Biochemist: The target is steroid delta-isomerase from bacteria. Both the structures and the binding outcomes we discuss are predictions, computed from modelled complexes of target and binder, not measurements.

Target: MPSHEDKVRVVETYIAAFAKGDPEAVVALFAEDATVEDPVGSPAHHGRDAIRAFYVASMATGAKLTLEGPVRTTADYAAFAFSVSLNYGGEKRVDVIDTFRFDEAGKVIEMRAYFGPDNMQGF

Starting binder: MEELRELLERFEKAAREGQEMLEEAIKDPEAYGFTLEEVGMMIIAFSALTATIREALEERLREEERNQ

Structure prediction before any mutation:
């Protein structure tokens, strides 16, 4: 299991990848057969190919992420709040909580993003 | 009750099929006449909409279960 500090570094890398527009930096954090459910309640993206496609497309919108408060961790999870900012026909914002679940090698095997319509502005 | 469960199952199937179609479009947006940014916005909207609808259906099913 990764340490608390290791999990925080993964979260910081994830956030920074959006600032750089670098989807491969995000994909590298995930296990080969990981899932991304974004938001929770939508169909999950399964496996690195689907995850890459998702992050390539979401970064193409120009989305930038701002970490909002400390990363919380357990033995195998991280949970963190952040905001998404993008401009597509006007300014848009989404307020999100993500959870990451880690495998023994320190890869993200499951990502779930928590937001609903009440967390979205400008859409 | 059984109609509502069936509706939820049908919705979930349709949502998975729609997401698979968008995942294919992400791989080659220009084949469909879209920019990658356009497909990115479609994914965001589709995912949020499907989650919202699923939540509404699940809430209604929970209400019906309490009333049986």
């Amino acid at each position: 299991m990764p340490s608390h500090e290791d999990k925080v570094r993964v979260v910081e890398t994830y956030i920074a990848a959006f600032a750089k527009g670098d989807p491969e930096a995000v994909v590298a954090l995930f296990a080969e057969d990981a899932t991304v459910e974004d938001p929770v309640g939508s169909p999950a993206h399964h496996g690195r190919d689907a995850i890459r496609a998702f992050y390539v497309a979401s970064m193409a919108t120009g989305a930038k992420l701002t970490l909002e408060g400390p990363v919380r961790t357990t033995a195998d999870y991280a949970a963190f709040a952040f905001s998404v900012s993008l401009n597509y026909g006007g300014e848009k914002r989404v307020d999100v909580i993500d959870t990451f679940r880690f495998d023994e090698a320190g890869k993200v095997i499951e990502m779930r993003a928590y937001f609903g319509p009440d967390n979205m502005q400008g859409f | 009750m059984e109609e509502l469960r069936e509706l939820l199952e049908r919705f979930e199937k349709a949502a998975r099929e729609g997401q698979e179609m968008l995942e294919e479009a992400i791989k080659d947006p220009e084949a469909y006449g879209f920019t990658l940014e356009e497909v990115g916005m479609m994914i965001i909207a589709f995912s949020a909409l499907t989650a919202t609808i699923r939540e509404a259906l699940e809430e209604r099913l929970r209400e019906e279960e309490r009333n049986q």

The first round is S47E, in the binder's helix 2. A small polar side chain gives way to a longer, negatively charged one. What happens?

Structural biologist: The modelled interface deteriorates, so the starting design stays the baseline. Neither version settles into a placement on the target that the model trusts, so there are no dependable contacts at 47 to compare. The prediction counts against glutamate here, but the contacts can't say why.

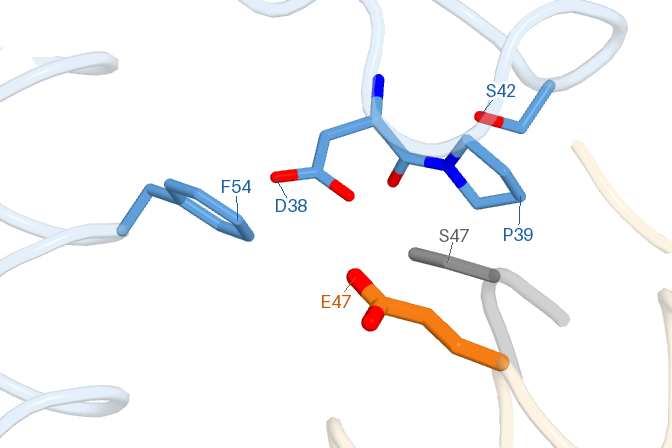
S47E on the binder, with the old side chain in gray, the new one in orange and target residues D38, P39, S42 and F54 in blue. These views use one predicted model apiece and draw its polar contacts as dashes; the text counts only contacts that most of the models share.

Biochemist: Next is I26G, in helix 1. The replacement strips a bulky greasy side chain down to a single hydrogen. How does it fare against the starting design?

Structural biologist: The modelled interface improves by a large margin, and I26G becomes the baseline. The complex now has a placement that can be read, yet G26 itself holds no lasting contact with the target. The gain therefore can't come from a new contact made by this residue. One possible reading is that removing the bulk lets the rest of the binder settle better, but the contacts don't prove it.

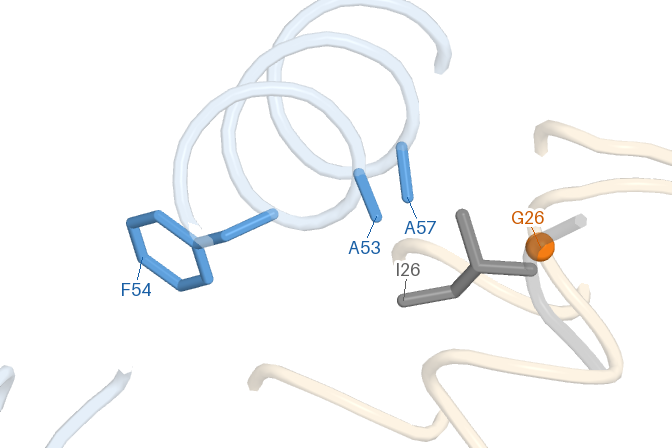
I26G on the binder, shown with target residues A53, F54 and A57.

Biochemist: With G26 in place, the next round is G40P, in helix 2. Proline is bulkier than glycine and restricts the backbone. Does the helix tolerate it?

Structural biologist: No, the modelled interface deteriorates sharply, and the baseline is unchanged. In the baseline, G40 lies lightly against the target's A57, S58 and T61. With P40, the model loses its trusted placement altogether. Proline fits poorly inside a helix and also adds bulk where glycine has none, so either effect could be to blame.

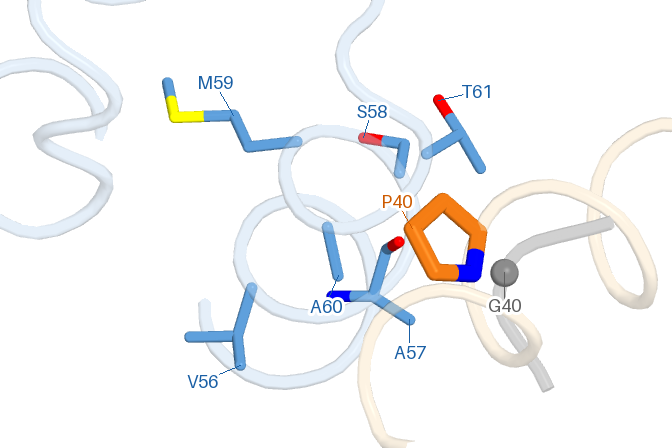
G40P, with the variant laid onto the earlier design's pose, beside target residues V56, A57, S58, M59, A60 and T61.

Biochemist: Back to helix 1 for E23S. This shortens the side chain and removes its negative charge. What does the prediction say?

Structural biologist: It is a large deterioration, and E23 remains in the baseline. That glutamate hydrogen-bonds to the target's H45 and lies against it. S23 is left with only a faint touch on A50 and A53. Serine is probably too short to keep the histidine contact.

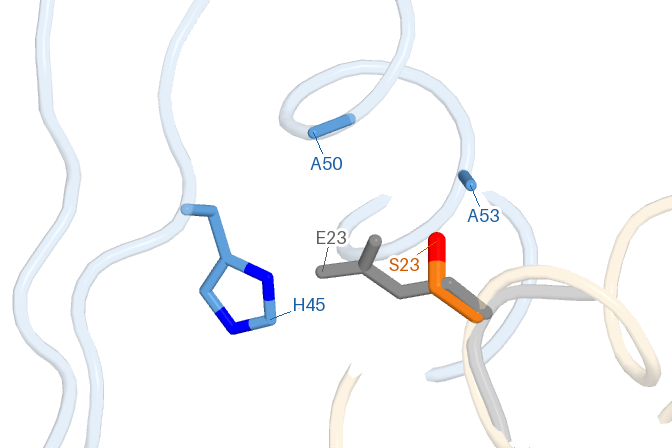
E23S on the binder, with target residues H45, A50 and A53.

Biochemist: The same position is then given E23Q, which keeps nearly the full length of glutamate but not its charge. Is length enough?

Structural biologist: Not by this prediction. The modelled interface again deteriorates sharply, and the baseline keeps E23. Q23 still hydrogen-bonds to H45, but it no longer rests closely against the ring. So that hydrogen bond alone doesn't preserve the interface. The loss of close contact may matter, as may the lost charge, and this round can't separate them.

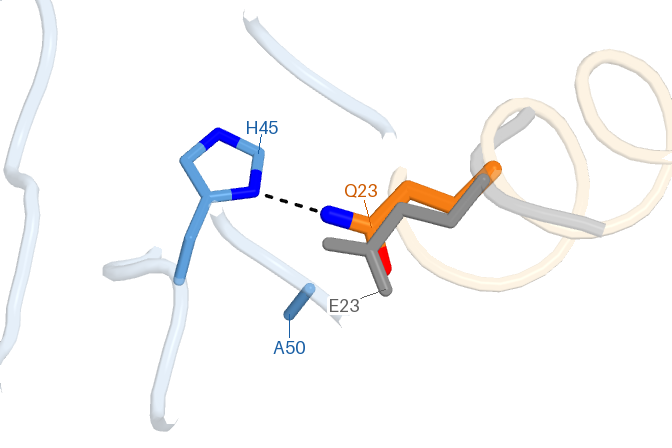
E23Q on the binder, with target residues H45 and A50.

Biochemist: The next replacement is E37Q, in helix 2. It too swaps a charged side chain for a neutral one of similar size. What changes?

Structural biologist: The modelled interface gets worse, though not drastically, and the baseline holds. The contacts look the same before and after: both E37 and Q37 lie against the target's A60 and Y88. The obvious difference is the missing negative charge, but nothing in the contacts shows how that would weaken the predicted binding.

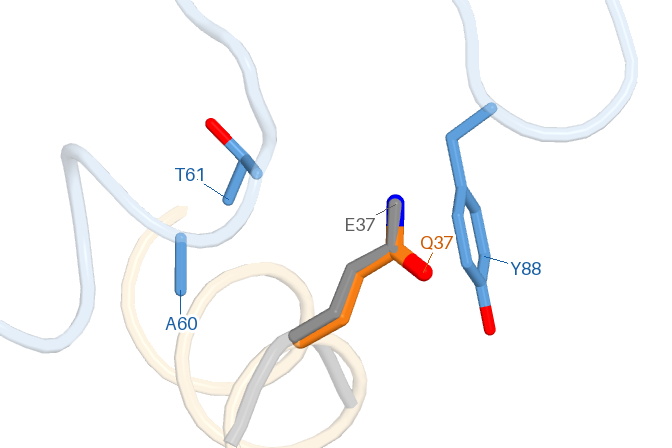
E37Q on the binder, with target residues A60, T61 and Y88.

Biochemist: Position 37 also gets E37L. Leucine is neutral too, but greasy rather than polar. Does that suit the neighborhood of an alanine and a tyrosine?

Structural biologist: The prediction says it does not. The interface deteriorates by a large margin, and E37 stays. Where the glutamate rests on A60 and Y88, the leucine version has no placement the model trusts. A likely reason is that this spot favors a polar side chain, even though its target neighbors offer some greasy surface.

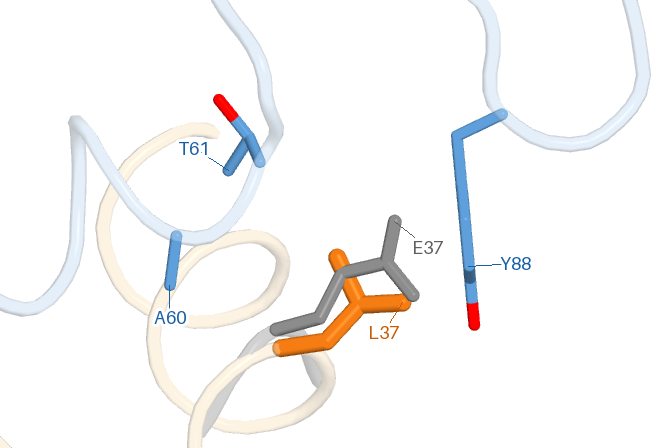
E37L on the binder, with target residues A60, T61 and Y88.

Biochemist: In helix 1, A15L enlarges a small greasy side chain without changing its general character. How does the larger one do?

Structural biologist: The modelled interface deteriorates greatly, and the baseline keeps A15. The alanine sits snugly against the target's P43. With L15, that trusted arrangement is gone. Since both side chains are greasy, size is the likelier problem: leucine may need more room than the contact with P43 allows.

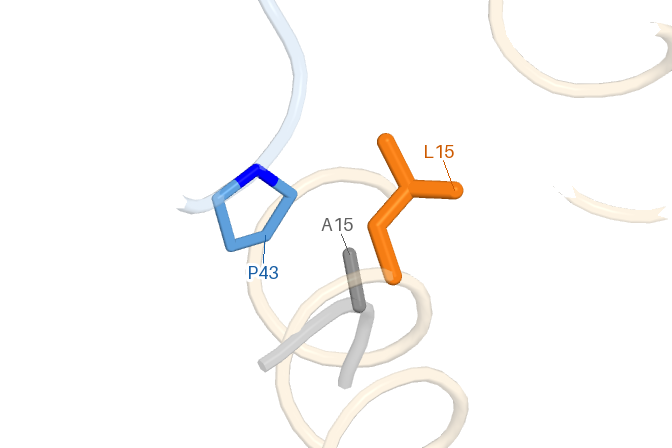
A15L on the binder, with target residue P43.

Biochemist: Now R54W, further along helix 2. A long, positively charged side chain becomes a large, mostly greasy aromatic one. What is the result?

Structural biologist: Another large deterioration, so R54 stays. It makes only a light contact with the target's G41, and the tryptophan version has no reliable placement. Tryptophan removes the positive charge and adds a broad ring, and either could be harmful. Such a slight starting contact doesn't account for a loss this big.

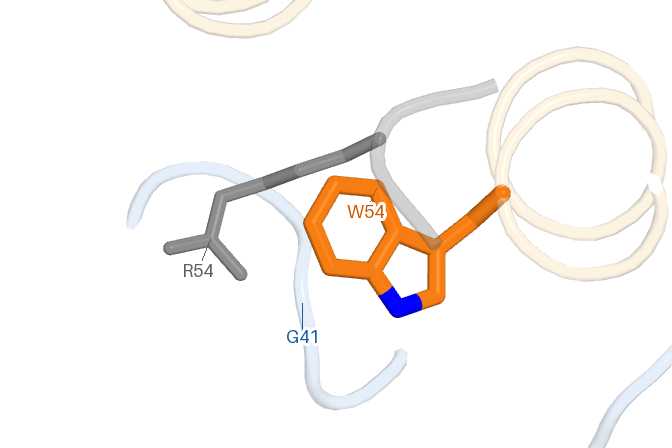
R54W on the binder, with target residue G41.

Biochemist: The following round is V39A, also in helix 2. It is a modest trim from one greasy side chain to a smaller one. Does the interface notice?

Structural biologist: It does, and the modelled interface deteriorates strongly. The baseline still carries V39, whose contact with the target's A57 is light. A39 leaves the model without a confident arrangement. The smaller side chain offers less greasy surface, which may be part of the reason, but the size of the drop is more than that one contact explains.

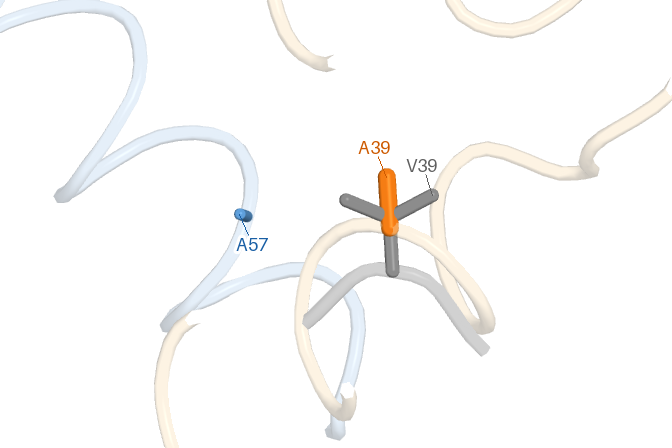
V39A on the binder, with target residue A57.

Biochemist: Position 40 comes up again with G40L. Unlike proline, leucine is comfortable in a helix, so this tests added bulk without proline's backbone restriction. What follows?

Structural biologist: The modelled interface deteriorates sharply once more, and G40 stays in the baseline. The light contacts with A57, S58 and T61 give way to a model with no trusted placement. Leucine and proline fail alike here, so the shared feature, a side chain larger than glycine's, is the simplest explanation. Helix 2 probably lies too close to the target at this point to make room for one.

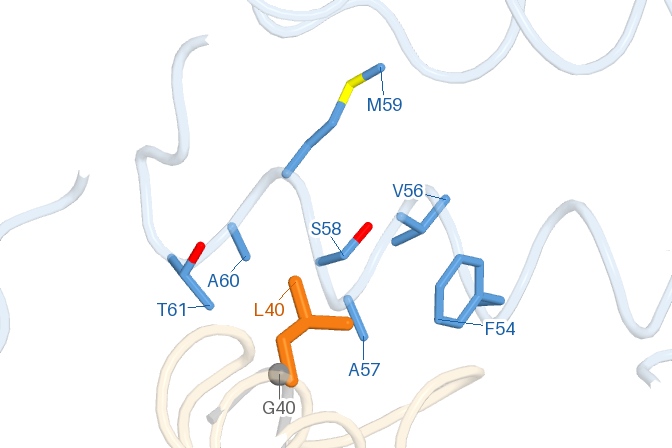
G40L, with the variant laid onto the earlier design's pose, beside target residues F54, V56, A57, S58, M59, A60 and T61.

Biochemist: R54 is also replaced by glutamine, R54Q. That is polar and fairly long, but uncharged. Does it stand in for arginine?

Structural biologist: It doesn't. The prediction shows a large deterioration, and the baseline keeps R54. The light touch on G41 is lost along with the trusted placement, as it was with tryptophan. Both replacements remove the positive charge, so that charge may be useful here. The contacts show no partner for it on the target, which leaves the idea tentative.

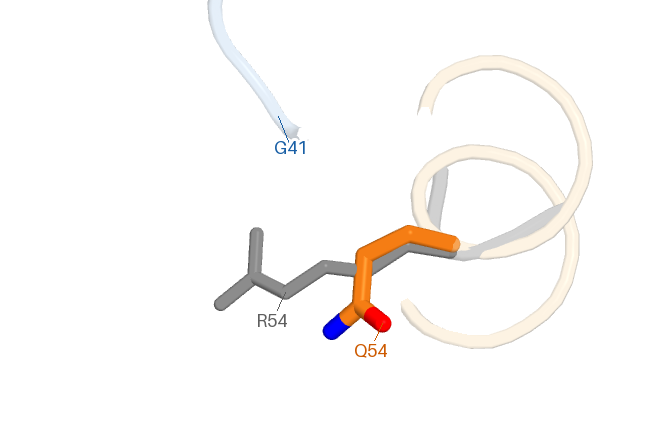
R54Q on the binder, with target residue G41.

Biochemist: Next to E37 is E38, and this round makes E38M. A charged side chain becomes a flexible greasy one. How does that compare with the baseline?

Structural biologist: Far worse: the modelled interface deteriorates heavily, and E38 remains. Yet the listed contact is the same on both sides, a slight one with the target's Y88. The lost negative charge is the clearest chemical difference, but the contacts don't explain why it should cost so much.

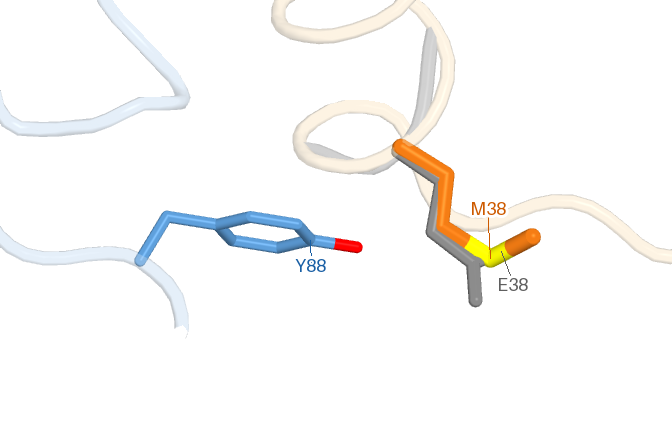
E38M on the binder, with target residue Y88.

Biochemist: Helix 1 then gets R16Y, which trades a long charged side chain for an aromatic one. What becomes of the interface?

Structural biologist: It deteriorates, plainly but less than in the heaviest losses, and the baseline keeps R16. The arginine lies firmly against the target's P43, while Y16 only grazes it. Tyrosine's ring could in principle cover a proline, but in this model it covers less than arginine does, and that weaker contact fits the lower ranking.

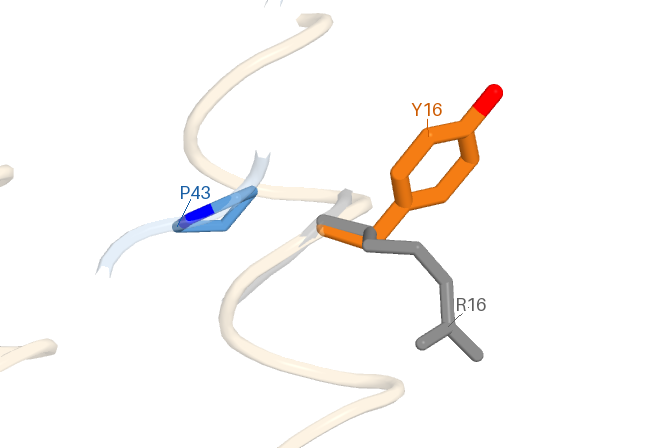
R16Y on the binder, with target residue P43.

Biochemist: Position 23 returns with E23R. The side chain gets longer and its charge flips from negative to positive. How does it compare with the glutamate still in the baseline?

Structural biologist: The modelled interface improves greatly, and the baseline now carries E23R together with I26G. R23 gives up the contact with H45 and lies against the target's A50 and A53 instead. Elsewhere, the binder's Q19 loses a hydrogen bond to the backbone of A44. The long arginine can probably cover the two small alanines, which serine barely reached. That appears to outweigh what is lost.

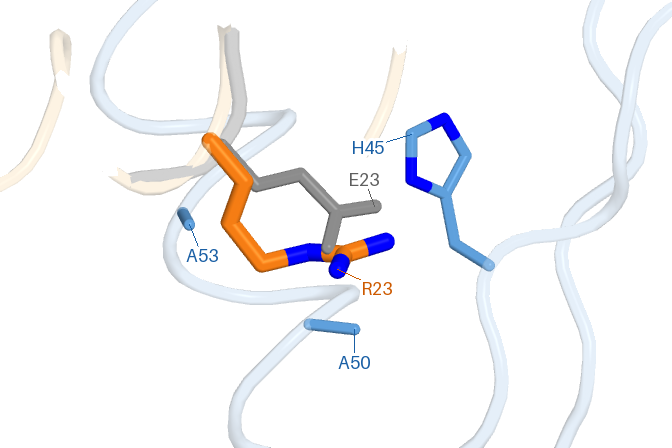
E23R on the binder, with target residues H45, A50 and A53.

Biochemist: On that new baseline comes A48V, in helix 2. It is a small increase in greasy bulk. Is there room for it?

Structural biologist: There seems to be. The modelled interface improves, though by less than in the previous round, and A48V joins the baseline. A48 rests on the target's M120 alone, whereas V48 also reaches F115 and P117. The binder's I44 loses its close contact with F123 in exchange. Valine's extra greasy surface suits these greasy neighbors, a likely source of the gain.

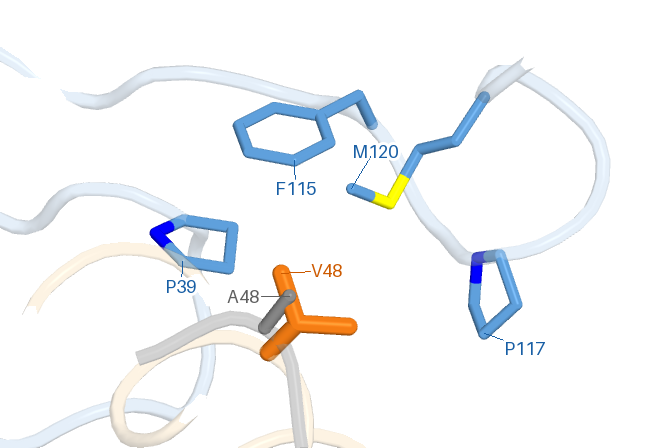
A48V on the binder, with target residues P39, F115, P117 and M120.

Biochemist: E37Q is now tried a second time, on a baseline that carries G26, R23 and V48. Does the changed background alter the verdict?

Structural biologist: This time the modelled interface neither improves nor deteriorates noticeably, and the baseline keeps E37. Glutamate and glutamine both lie against A60 and Y88, just as before. The cost of losing the charge seems to depend on the rest of the binder, though the contacts don't reveal how.

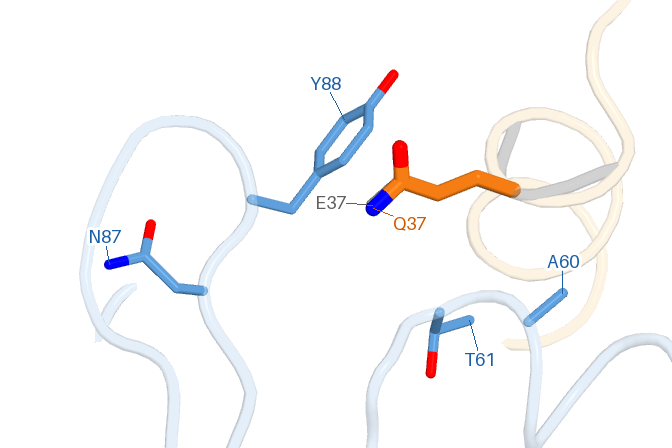
E37Q on the later baseline, with target residues A60, T61, N87 and Y88.

Biochemist: And I44K, in helix 2, where a greasy side chain becomes a long, positively charged one?

Structural biologist: The modelled interface deteriorates sharply, and the baseline stands. I44 makes light contacts with the target's T61, L86, M120 and F123, and K44 leaves no placement the model trusts. Most of those neighbors are greasy, so a charged side chain is probably costly to bury among them.

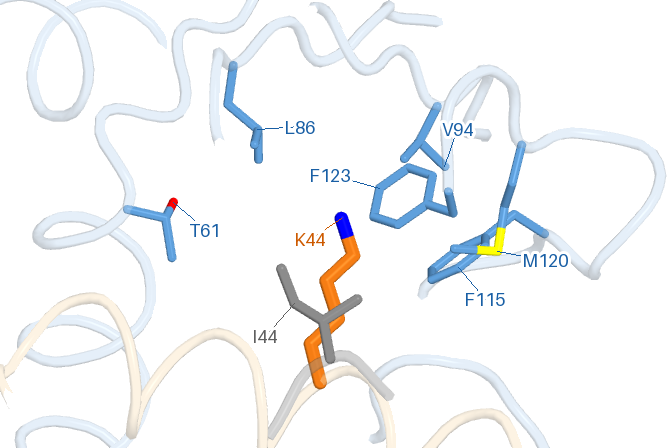
I44K, with the variant laid onto the earlier design's pose, beside target residues T61, L86, V94, F115, M120 and F123.

Biochemist: That was the last round. Which design stands as the best, and what does it contain?

Structural biologist: The best is the baseline with three replacements, I26G, E23R and A48V. Its modelled interface is far better than the starting design's, and its placement is now a confident one. Whether it really binds is unknown.

Final binder: MEELRELLERFEKAAREGQEMLREAGKDPEAYGFTLEEVGMMIIAFSVLTATIREALEERLREEERNQ

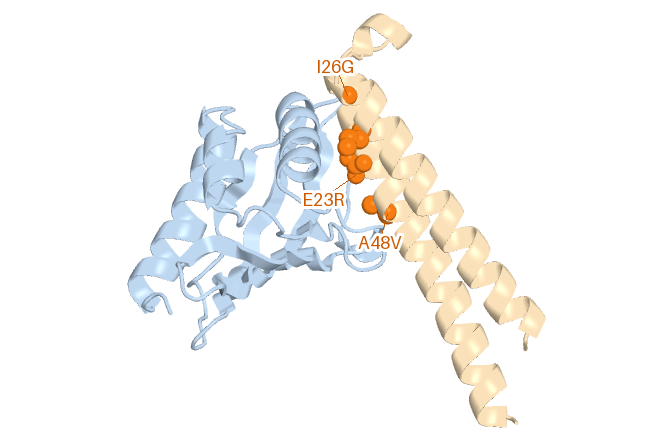
The whole final complex, with the target in pale blue, the binder in pale orange and the side chains that differ from the start as orange spheres.

Biochemist: So what does this target want from a binder?

Structural biologist: The predictions favor two helices with different jobs. On helix 1, position 15 should stay small and position 16 should keep its arginine, since both lie against P43. Q19 hydrogen-bonds to H45 and to the backbone of P43, and K27 forms a salt bridge with D49, although neither was varied. Position 23 favors a long arginine over A50 and A53; glutamate ranks well below it, and serine and glutamine lower still.

Helix 2 supplies most of the greasy contact. V48 covers F115, P117 and M120, and I44 should stay greasy. L36, M41 and I43 also press on the target, at A57 and A60, around T61, L86, Y88 and K92, and on F54 respectively, but they are untested. Position 39 favors valine over alanine.

Biochemist: And what should be avoided?

Structural biologist: Avoid any side chain at position 40, where both larger replacements fail, and extra bulk at 15. Keep charge away from 44. Position 37 favors a polar side chain over leucine, with glutamate and glutamine about equal in the final background. Keeping E38 and R54 is also favored, for reasons the contacts leave open. Glycine at 26 is a reminder that a replacement can help greatly without touching the target itself.